# Substitutions in a minibinder against a Microbulbifer N-acetyltransferase

The target was an N-acetyltransferase from Microbulbifer, or possibly one domain of it.

Target sequence: MDIRQAIESDLEGMWSLFSVVRNRGDLPFSHKISREVFSAQWLNDDLQTYVTEELPHLLGVYKLGVNFPGIHSHVATANFLVHTDVRDRGVDRALVQHAVARAQDAGYLEMQFNYVPSDNEPVITLYTELGFTIIKTLDRAFTDPLGRLQDAYVMQRFLQ

Starting minibinder: MKFFKDKIEDLKKLKEEYSKLGESYLVEELDKLIKLFEEVVKKGKITSEEIKEGEKIVDKYKEIASKIPNNEDVLNNLTEIANKLFFVEMHR

Predicted complex (target, then binder):
Amino acid sequence: MDIRQAIESDLEGMWSLFSVVRNRGDLPFSHKISREVFSAQWLNDDLQTYVTEELPHLLGVYKLGVNFPGIHSHVATANFLVHTDVRDRGVDRALVQHAVARAQDAGYLEMQFNYVPSDNEPVITLYTELGFTIIKTLDRAFTDPLGRLQDAYVMQRFLQ
Amino acid sequence: MKFFKDKIEDLKKLKEEYSKLGESYLVEELDKLIKLFEEVVKKGKITSEEIKEGEKIVDKYKEIASKIPNNEDVLNNLTEIANKLFFVEMHR
């Protein structure tokens, strides 16, 4: 599986993938994001953005950058989009492993995922297997598609 | 300090919106957060006591906000604040 840096021509495919993942309810805080806001948030000079593809489709995307810019810039964060139909094929694991390696190469000391849905057991299991631990529960963080309030986890890993 | 400056702007917009809707309890808690963060920005630092105060306000605000419709924006802002307060205290 080849993972490569995103280029501007990838934005249409990235937006399509974002829309699929958002419509499955896997992205808290995403319902109101326009294509223009998405493009600005996912491909810019402050981020490293990577894609993996099986032409003509993108299978996954991640962006990597500083967690909370302006404070403790040694902590990285990343956000991942993986097509729902390929999650059993190890695409998510490969992207997370690639992101960890890129964060290590960039000199980050920690990596933190800020809003892991508490009911997403497959993602929590994957992150735990890759060395992340739950360090905080954010109570009543988002509303699921059924209108119920759900918690989110903050998960963290040291990179050294 | 940029985070707190940016959040003051976001909270003021939410306060104006909820004032128009007559949500006086939410407006009261938004005012508390705005005042807290304005003092933090003025000082250029945040204390552990202020982090605890902010967490208490966020908890109460989430309880109130959970009972109103279309609460996604306010829950997003509060969750972001809670995570940031935790992040700052954890790395103190």

Every structure and outcome here was computed, and none rests on a binding measurement.

## E80Q

The first mutant changed Glu80, on the binder's fourth helix, where it only grazed the target's Tyr115. The modelled interface improved, and E80Q entered the working design.

Gln80 made the same faint contact, while the binder's Glu72 gained a hydrogen bond to target His31. Removing a negative charge may have helped, but the contacts at position 80 do not explain the gain.

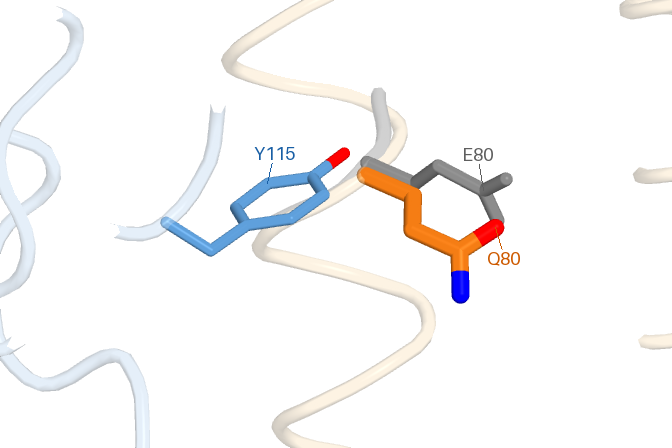
E80Q beside target Tyr115, with the old side chain in gray, the new one in orange and the target in blue. Only one of the repeated predictions is pictured each time, with dashes for its possible hydrogen bonds; the text follows the consensus of the predictions, so the two can differ.

## T79M/K84L

On the same helix, Thr79 lay against the target's Tyr115, Leu138 and Ala141 and hydrogen-bonded to the Ala141 backbone, while Lys84 touched target Phe68. Replacing both was predicted to destabilize the complex severely.

No reliable binding arrangement emerged. Methionine is longer than threonine and lacks its hydroxyl, so it may have fitted poorly, though K84L could share the blame.

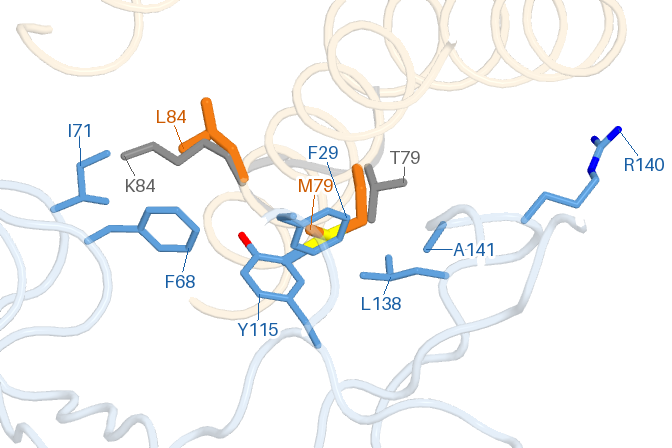
T79M/K84L with target Phe68, Tyr115, Leu138 and Ala141.

## K62E/F87S

Lys62, on the binder's third helix, hydrogen-bonded to the backbone of target Asp139 and touched Arg140. Phe87, on the fourth, nestled among the target's Phe68, His72, Val75 and Gln112. The double substitution brought a large predicted loss.

The mutant could not be placed with confidence. Either change could be responsible, since glutamate cannot donate lysine's hydrogen bond and serine fills little of a ring's space.

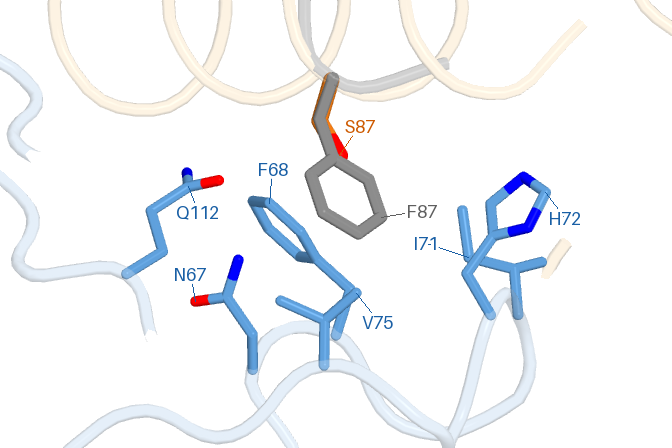
F87S, overlaid on the working design's pose, among target Phe68, His72, Val75 and Gln112.

## F87A

Here the binder's Phe87 was changed alone, in its pocket beside target Phe68 and Val75. Predicted affinity was far lower.

The binder again had no dependable position on the target. With no second substitution involved, this suggests that the ring is an anchor that a methyl group cannot replace.

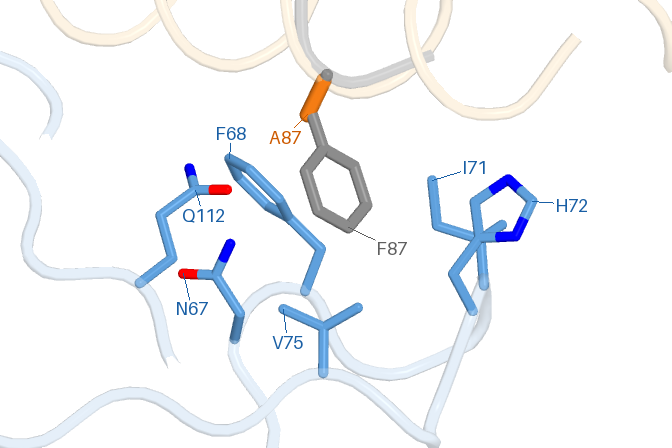
F87A, superimposed on the working design's pose, near target Phe68, His72 and Val75.

## N76S/F86S

Two residues of the binder's fourth helix became serine: Asn76, which touched target Phe29, and Phe86, which rested on target Ile135 and Lys136. The modelled interface deteriorated sharply.

There was no trustworthy pose to inspect. Both side chains became shorter, so lost packing is a plausible cause, but their effects could not be separated.

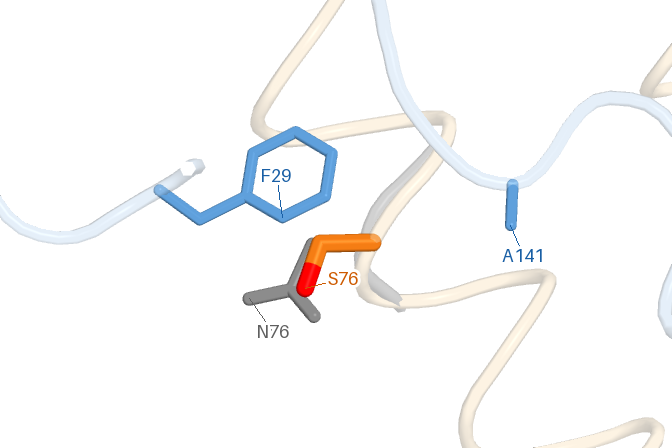
N76S, laid over the working design's pose, beside target Phe29 and Ala141.

## K62Y

Tyrosine replaced the binder's Lys62, which reached target Arg140 and the backbone of Asp139. This single substitution produced a large predicted loss, leaving E80Q as the only change carried forward.

How the mutant would sit on the target remained uncertain. A flexible, positively charged side chain probably reaches that backbone more easily than a stiff ring does.

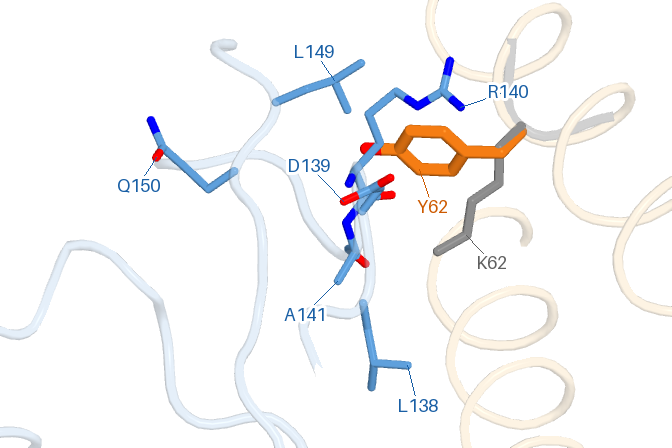
K62Y, overlaid on the working design's pose, near target Asp139 and Arg140.

## A82E/K84Y

On the binder's fourth helix, Ala82 scarcely reached target Leu138, and Lys84 leaned on target Phe68. Substituting both was predicted to stabilize the complex greatly, and the pair joined the working design.

Glu82 packed against Leu138, and Tyr84 covered both Phe68 and target Ile71, although binder Asn83 lost touch with Phe68. The larger side chains probably buried more nonpolar surface, but neither substitution was tested alone.

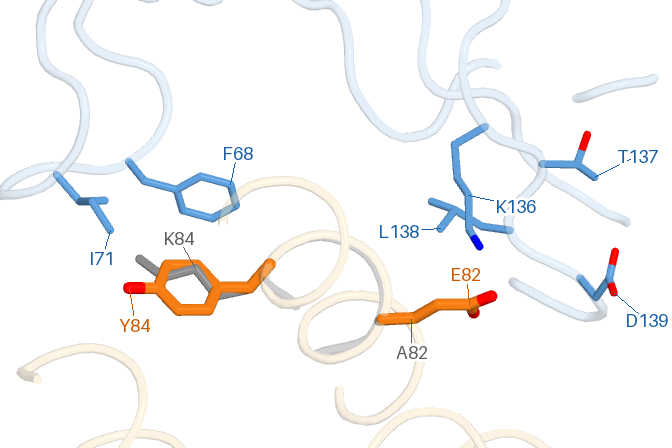
A82E/K84Y with target Phe68, Ile71 and Leu138.

## D73E/F86V

The binder's Asp73, early in the fourth helix, formed a salt bridge with target Lys32, while Phe86 spanned target Ile135 and Lys136. With both replaced, predicted affinity was much lower.

Glu73 found no lasting partner, and Val86 kept only Lys136. Losing the salt bridge, the hydrophobic contact with Ile135 or both could account for the drop.

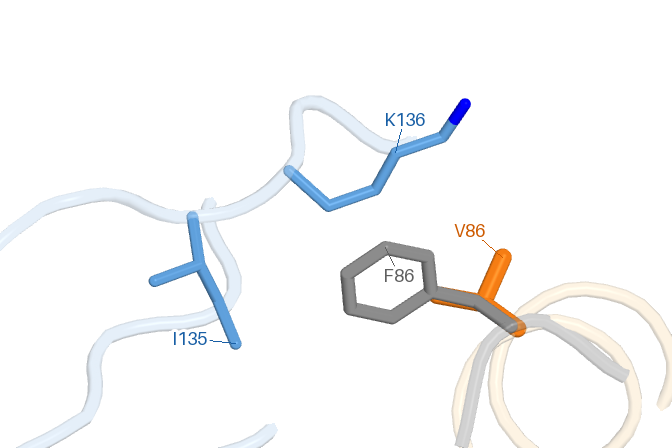
F86V beside target Ile135 and Lys136.

## N83S/Y84F

Binder Asn83 hydrogen-bonded to the target's Asn114 and touched its Tyr115 and Leu138. Next door, Tyr84 lay on target Phe68 and Ile71. Changing the two left predicted affinity about the same, and neither substitution was kept.

Ser83 bonded to the Asn114 backbone and held the same packing partners, while Phe84 retained only Phe68. Target Tyr115 gained contact with binder Gln80 and lost it with Thr79. A small polar residue and a plain aromatic ring apparently did much the same work as the old pair.

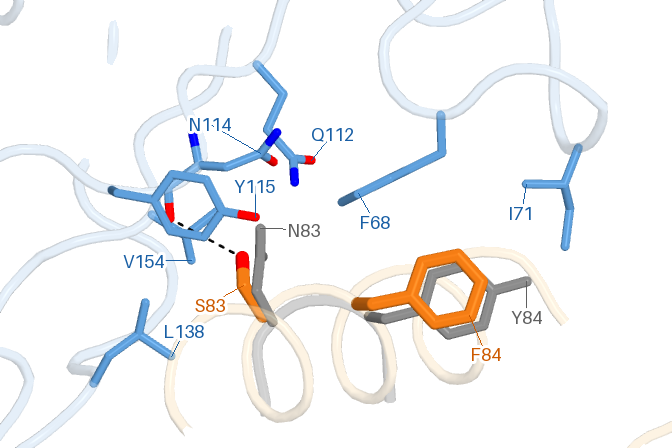
N83S/Y84F with target Phe68, Ile71, Asn114 and Tyr115.

## L75R

Leu75, on the binder's fourth helix, only brushed the target's Arg140, Ala141, Thr143 and Leu149. Arginine gave neither a clear predicted gain nor a loss, so leucine stayed.

Arg75 hydrogen-bonded to the Arg140 backbone and packed against target Ala141, Phe142 and Leu149, and binder Glu82 picked up target Lys136. Repulsion between the two arginines may have cancelled the benefit of these contacts.

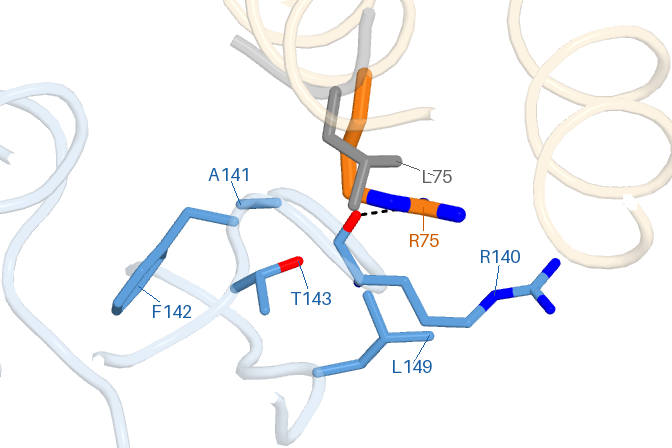
L75R among target Arg140, Ala141, Phe142 and Leu149.

## E63R/F86L

Glu63, on the binder's third helix, made a salt bridge with target Arg140, and Phe86 covered target Ile135 and Lys136. The modelled interface deteriorated when both were substituted.

Arg63 put a positive charge near Arg140, and Leu86 traded Ile135 for target Val154. Either the repulsion or the missing ring may have outweighed new packing elsewhere, of binder Glu72 on target His31 and binder Phe87 on target Ile71.

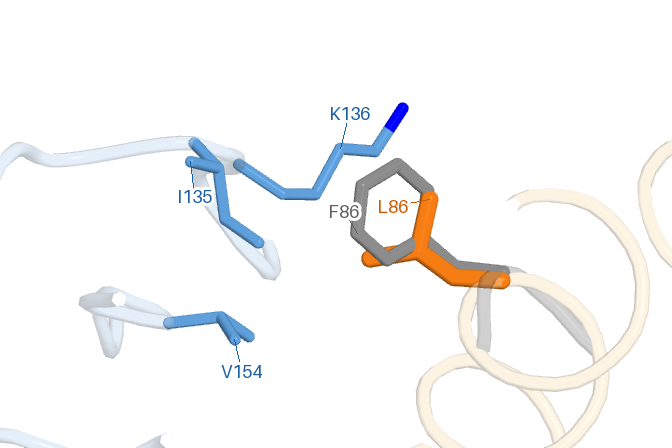
F86L with target Ile135, Lys136 and Val154.

## N71R/L75I

Near the start of the binder's fourth helix, Asn71 hydrogen-bonded to target Thr143, while Leu75 made only glancing contacts nearby. This mutant delivered a predicted gain and became the working design.

Arg71 hydrogen-bonded to the backbone of target Gly147, and both new side chains packed against target Leu149. Binder Gln80 also reached target Phe29, while Asn83 let go of target Leu138. Better coverage of Leu149 is a likely reason, with the credit belonging to the pair.

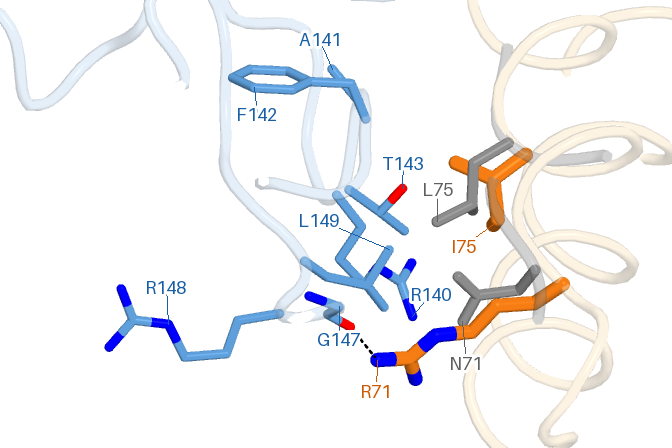
N71R/L75I near target Thr143, Gly147 and Leu149.

## R71K/D73S

The binder's Arg71 engaged target Gly147 and Leu149, and its Asp73 paired with target Lys32. Lysine and serine left the modelled interface about as favorable as before and were not adopted.

Lys71 preserved both contacts and added target Thr143, and binder Lys62 gained a bond to the backbone of target Arg140. Ser73 made no steady contact, so the salt bridge was probably either minor or compensated.

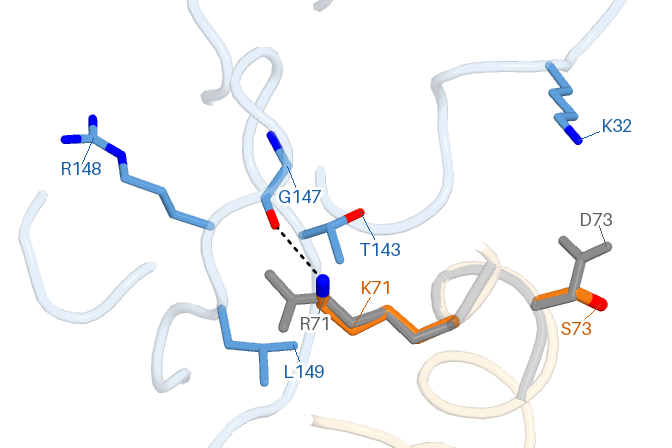
R71K/D73S with target Lys32, Thr143, Gly147 and Leu149.

## E72V/D73T

This mutant replaced two acidic binder residues: Glu72, which touched and hydrogen-bonded to target His31, and Asp73, the partner of target Lys32. Predicted affinity hardly moved, and the working design stood.

Val72 settled against target Thr143, while Thr73 had no consistent partner. The polar links to His31 and Lys32 seem dispensable, although valine's packing may have offset their loss.

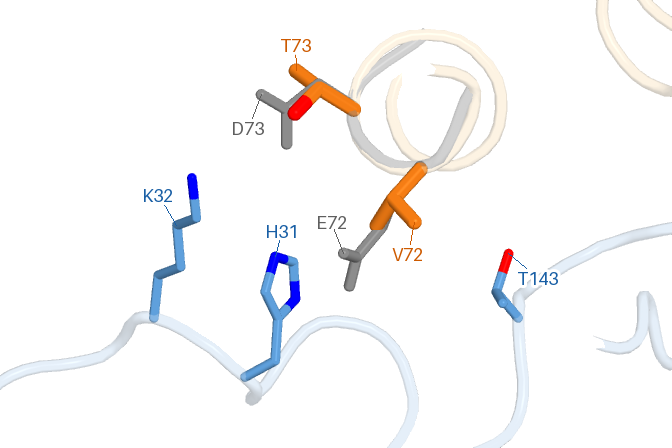
E72V/D73T with target His31, Lys32 and Thr143.

## Y84E/F87W

Binder Tyr84 lay across target Phe68 and Ile71, and Phe87 filled the adjoining pocket. Together, the substitutions were predicted to destabilize the complex greatly.

Glu84 kept only Phe68. Trp87 retained the pocket contacts and added target Asn67, but binder His91 lost both target Val75 and its hydrogen bond to target Glu110. The bigger ring may have displaced His91, and a carboxylate probably suited the nonpolar patch poorly.

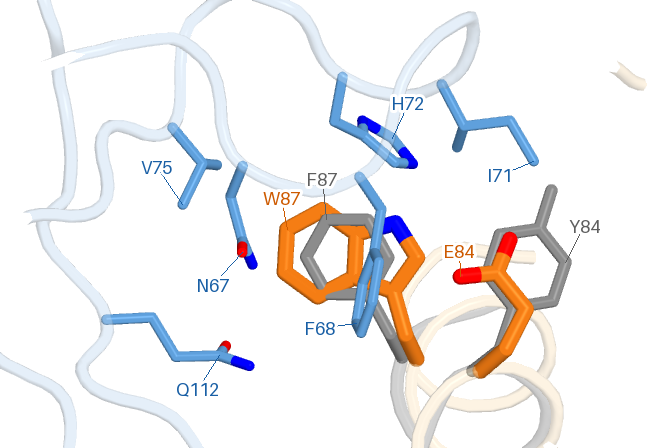
Y84E/F87W among target Asn67, Phe68, Ile71, His72 and Val75.

## I75R/F87Q

The binder's Ile75 touched target Leu149, while Phe87 contacted target Phe68, His72, Val75 and Gln112. The predicted loss from replacing them was large, and the mutant was set aside.

Gln87 kept Phe68 and hydrogen-bonded to Gln112 but gave up His72 and Val75. Arg75 spread onto target Arg140, Ala141 and Phe142, while, among other shifts, binder Arg71 lost its hold on target Gly147 and Leu149. The F87A result makes the missing ring the likelier cause, though Arg75 may have contributed.

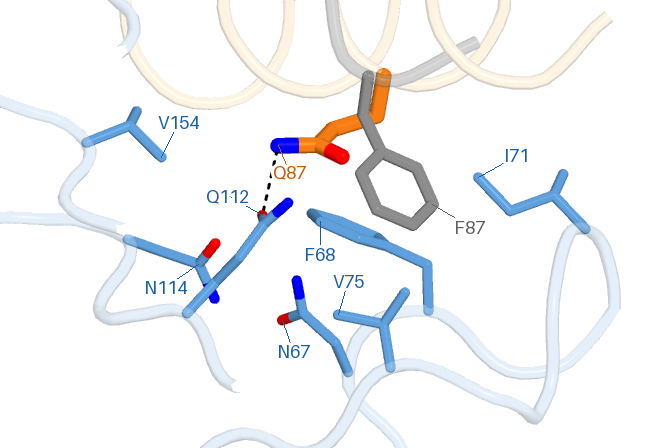
F87Q near target Phe68, Val75 and Gln112.

## The final design: N71R/L75I/E80Q/A82E/K84Y

The best design overall was the one reached with N71R/L75I, which also carried E80Q and A82E/K84Y. Its interface was modelled with confidence, and its predicted affinity was far higher than that of the starting minibinder.

Final sequence: MKFFKDKIEDLKKLKEEYSKLGESYLVEELDKLIKLFEEVVKKGKITSEEIKEGEKIVDKYKEIASKIPNREDVINNLTQIENYLFFVEMHR

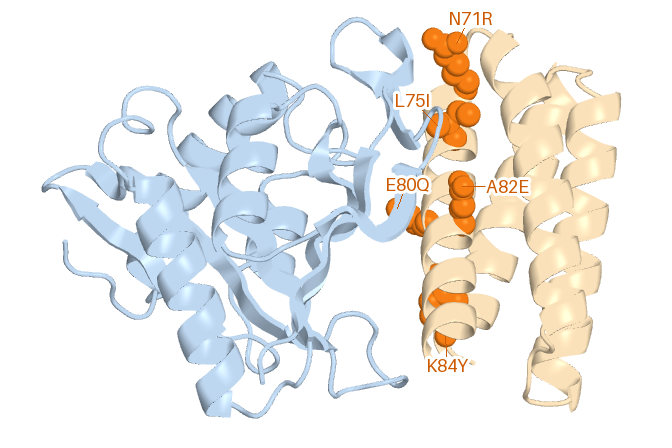
The whole final complex, with the target in pale blue, the binder in pale orange and side chains that differ from the start as orange spheres.

## What this target wants from a binder

The predictions favor an interface carried by the binder's fourth helix, supported by Lys62 reaching from the third to the backbone of target Asp139. Lys62 and Phe87, which fills the pocket at target Phe68, His72, Val75 and Gln112, have the clearest evidence, since a single substitution at either caused a large predicted loss.

Paired substitutions suggest further preferences in the binder: aromatic rings at 84 and 86 for target Phe68 and Ile135, threonine at 79 for the backbone of target Ala141, and a small hydrogen-bonding residue at 83. Position 82 appears to suit a side chain long enough to reach target Leu138. Around target Gly147 and Leu149, the models favor arginine or lysine at binder position 71 with isoleucine at 75. They also prefer glutamine to glutamate at 80, while 72 and 73 look more forgiving.

The predictions argue against shrinking Phe87 or replacing Lys62 with tyrosine. More tentatively, they discourage extra bulk at 79 or 87, smaller residues at 86, negative charge at 62 or 84, and positive charge at 63, next to target Arg140.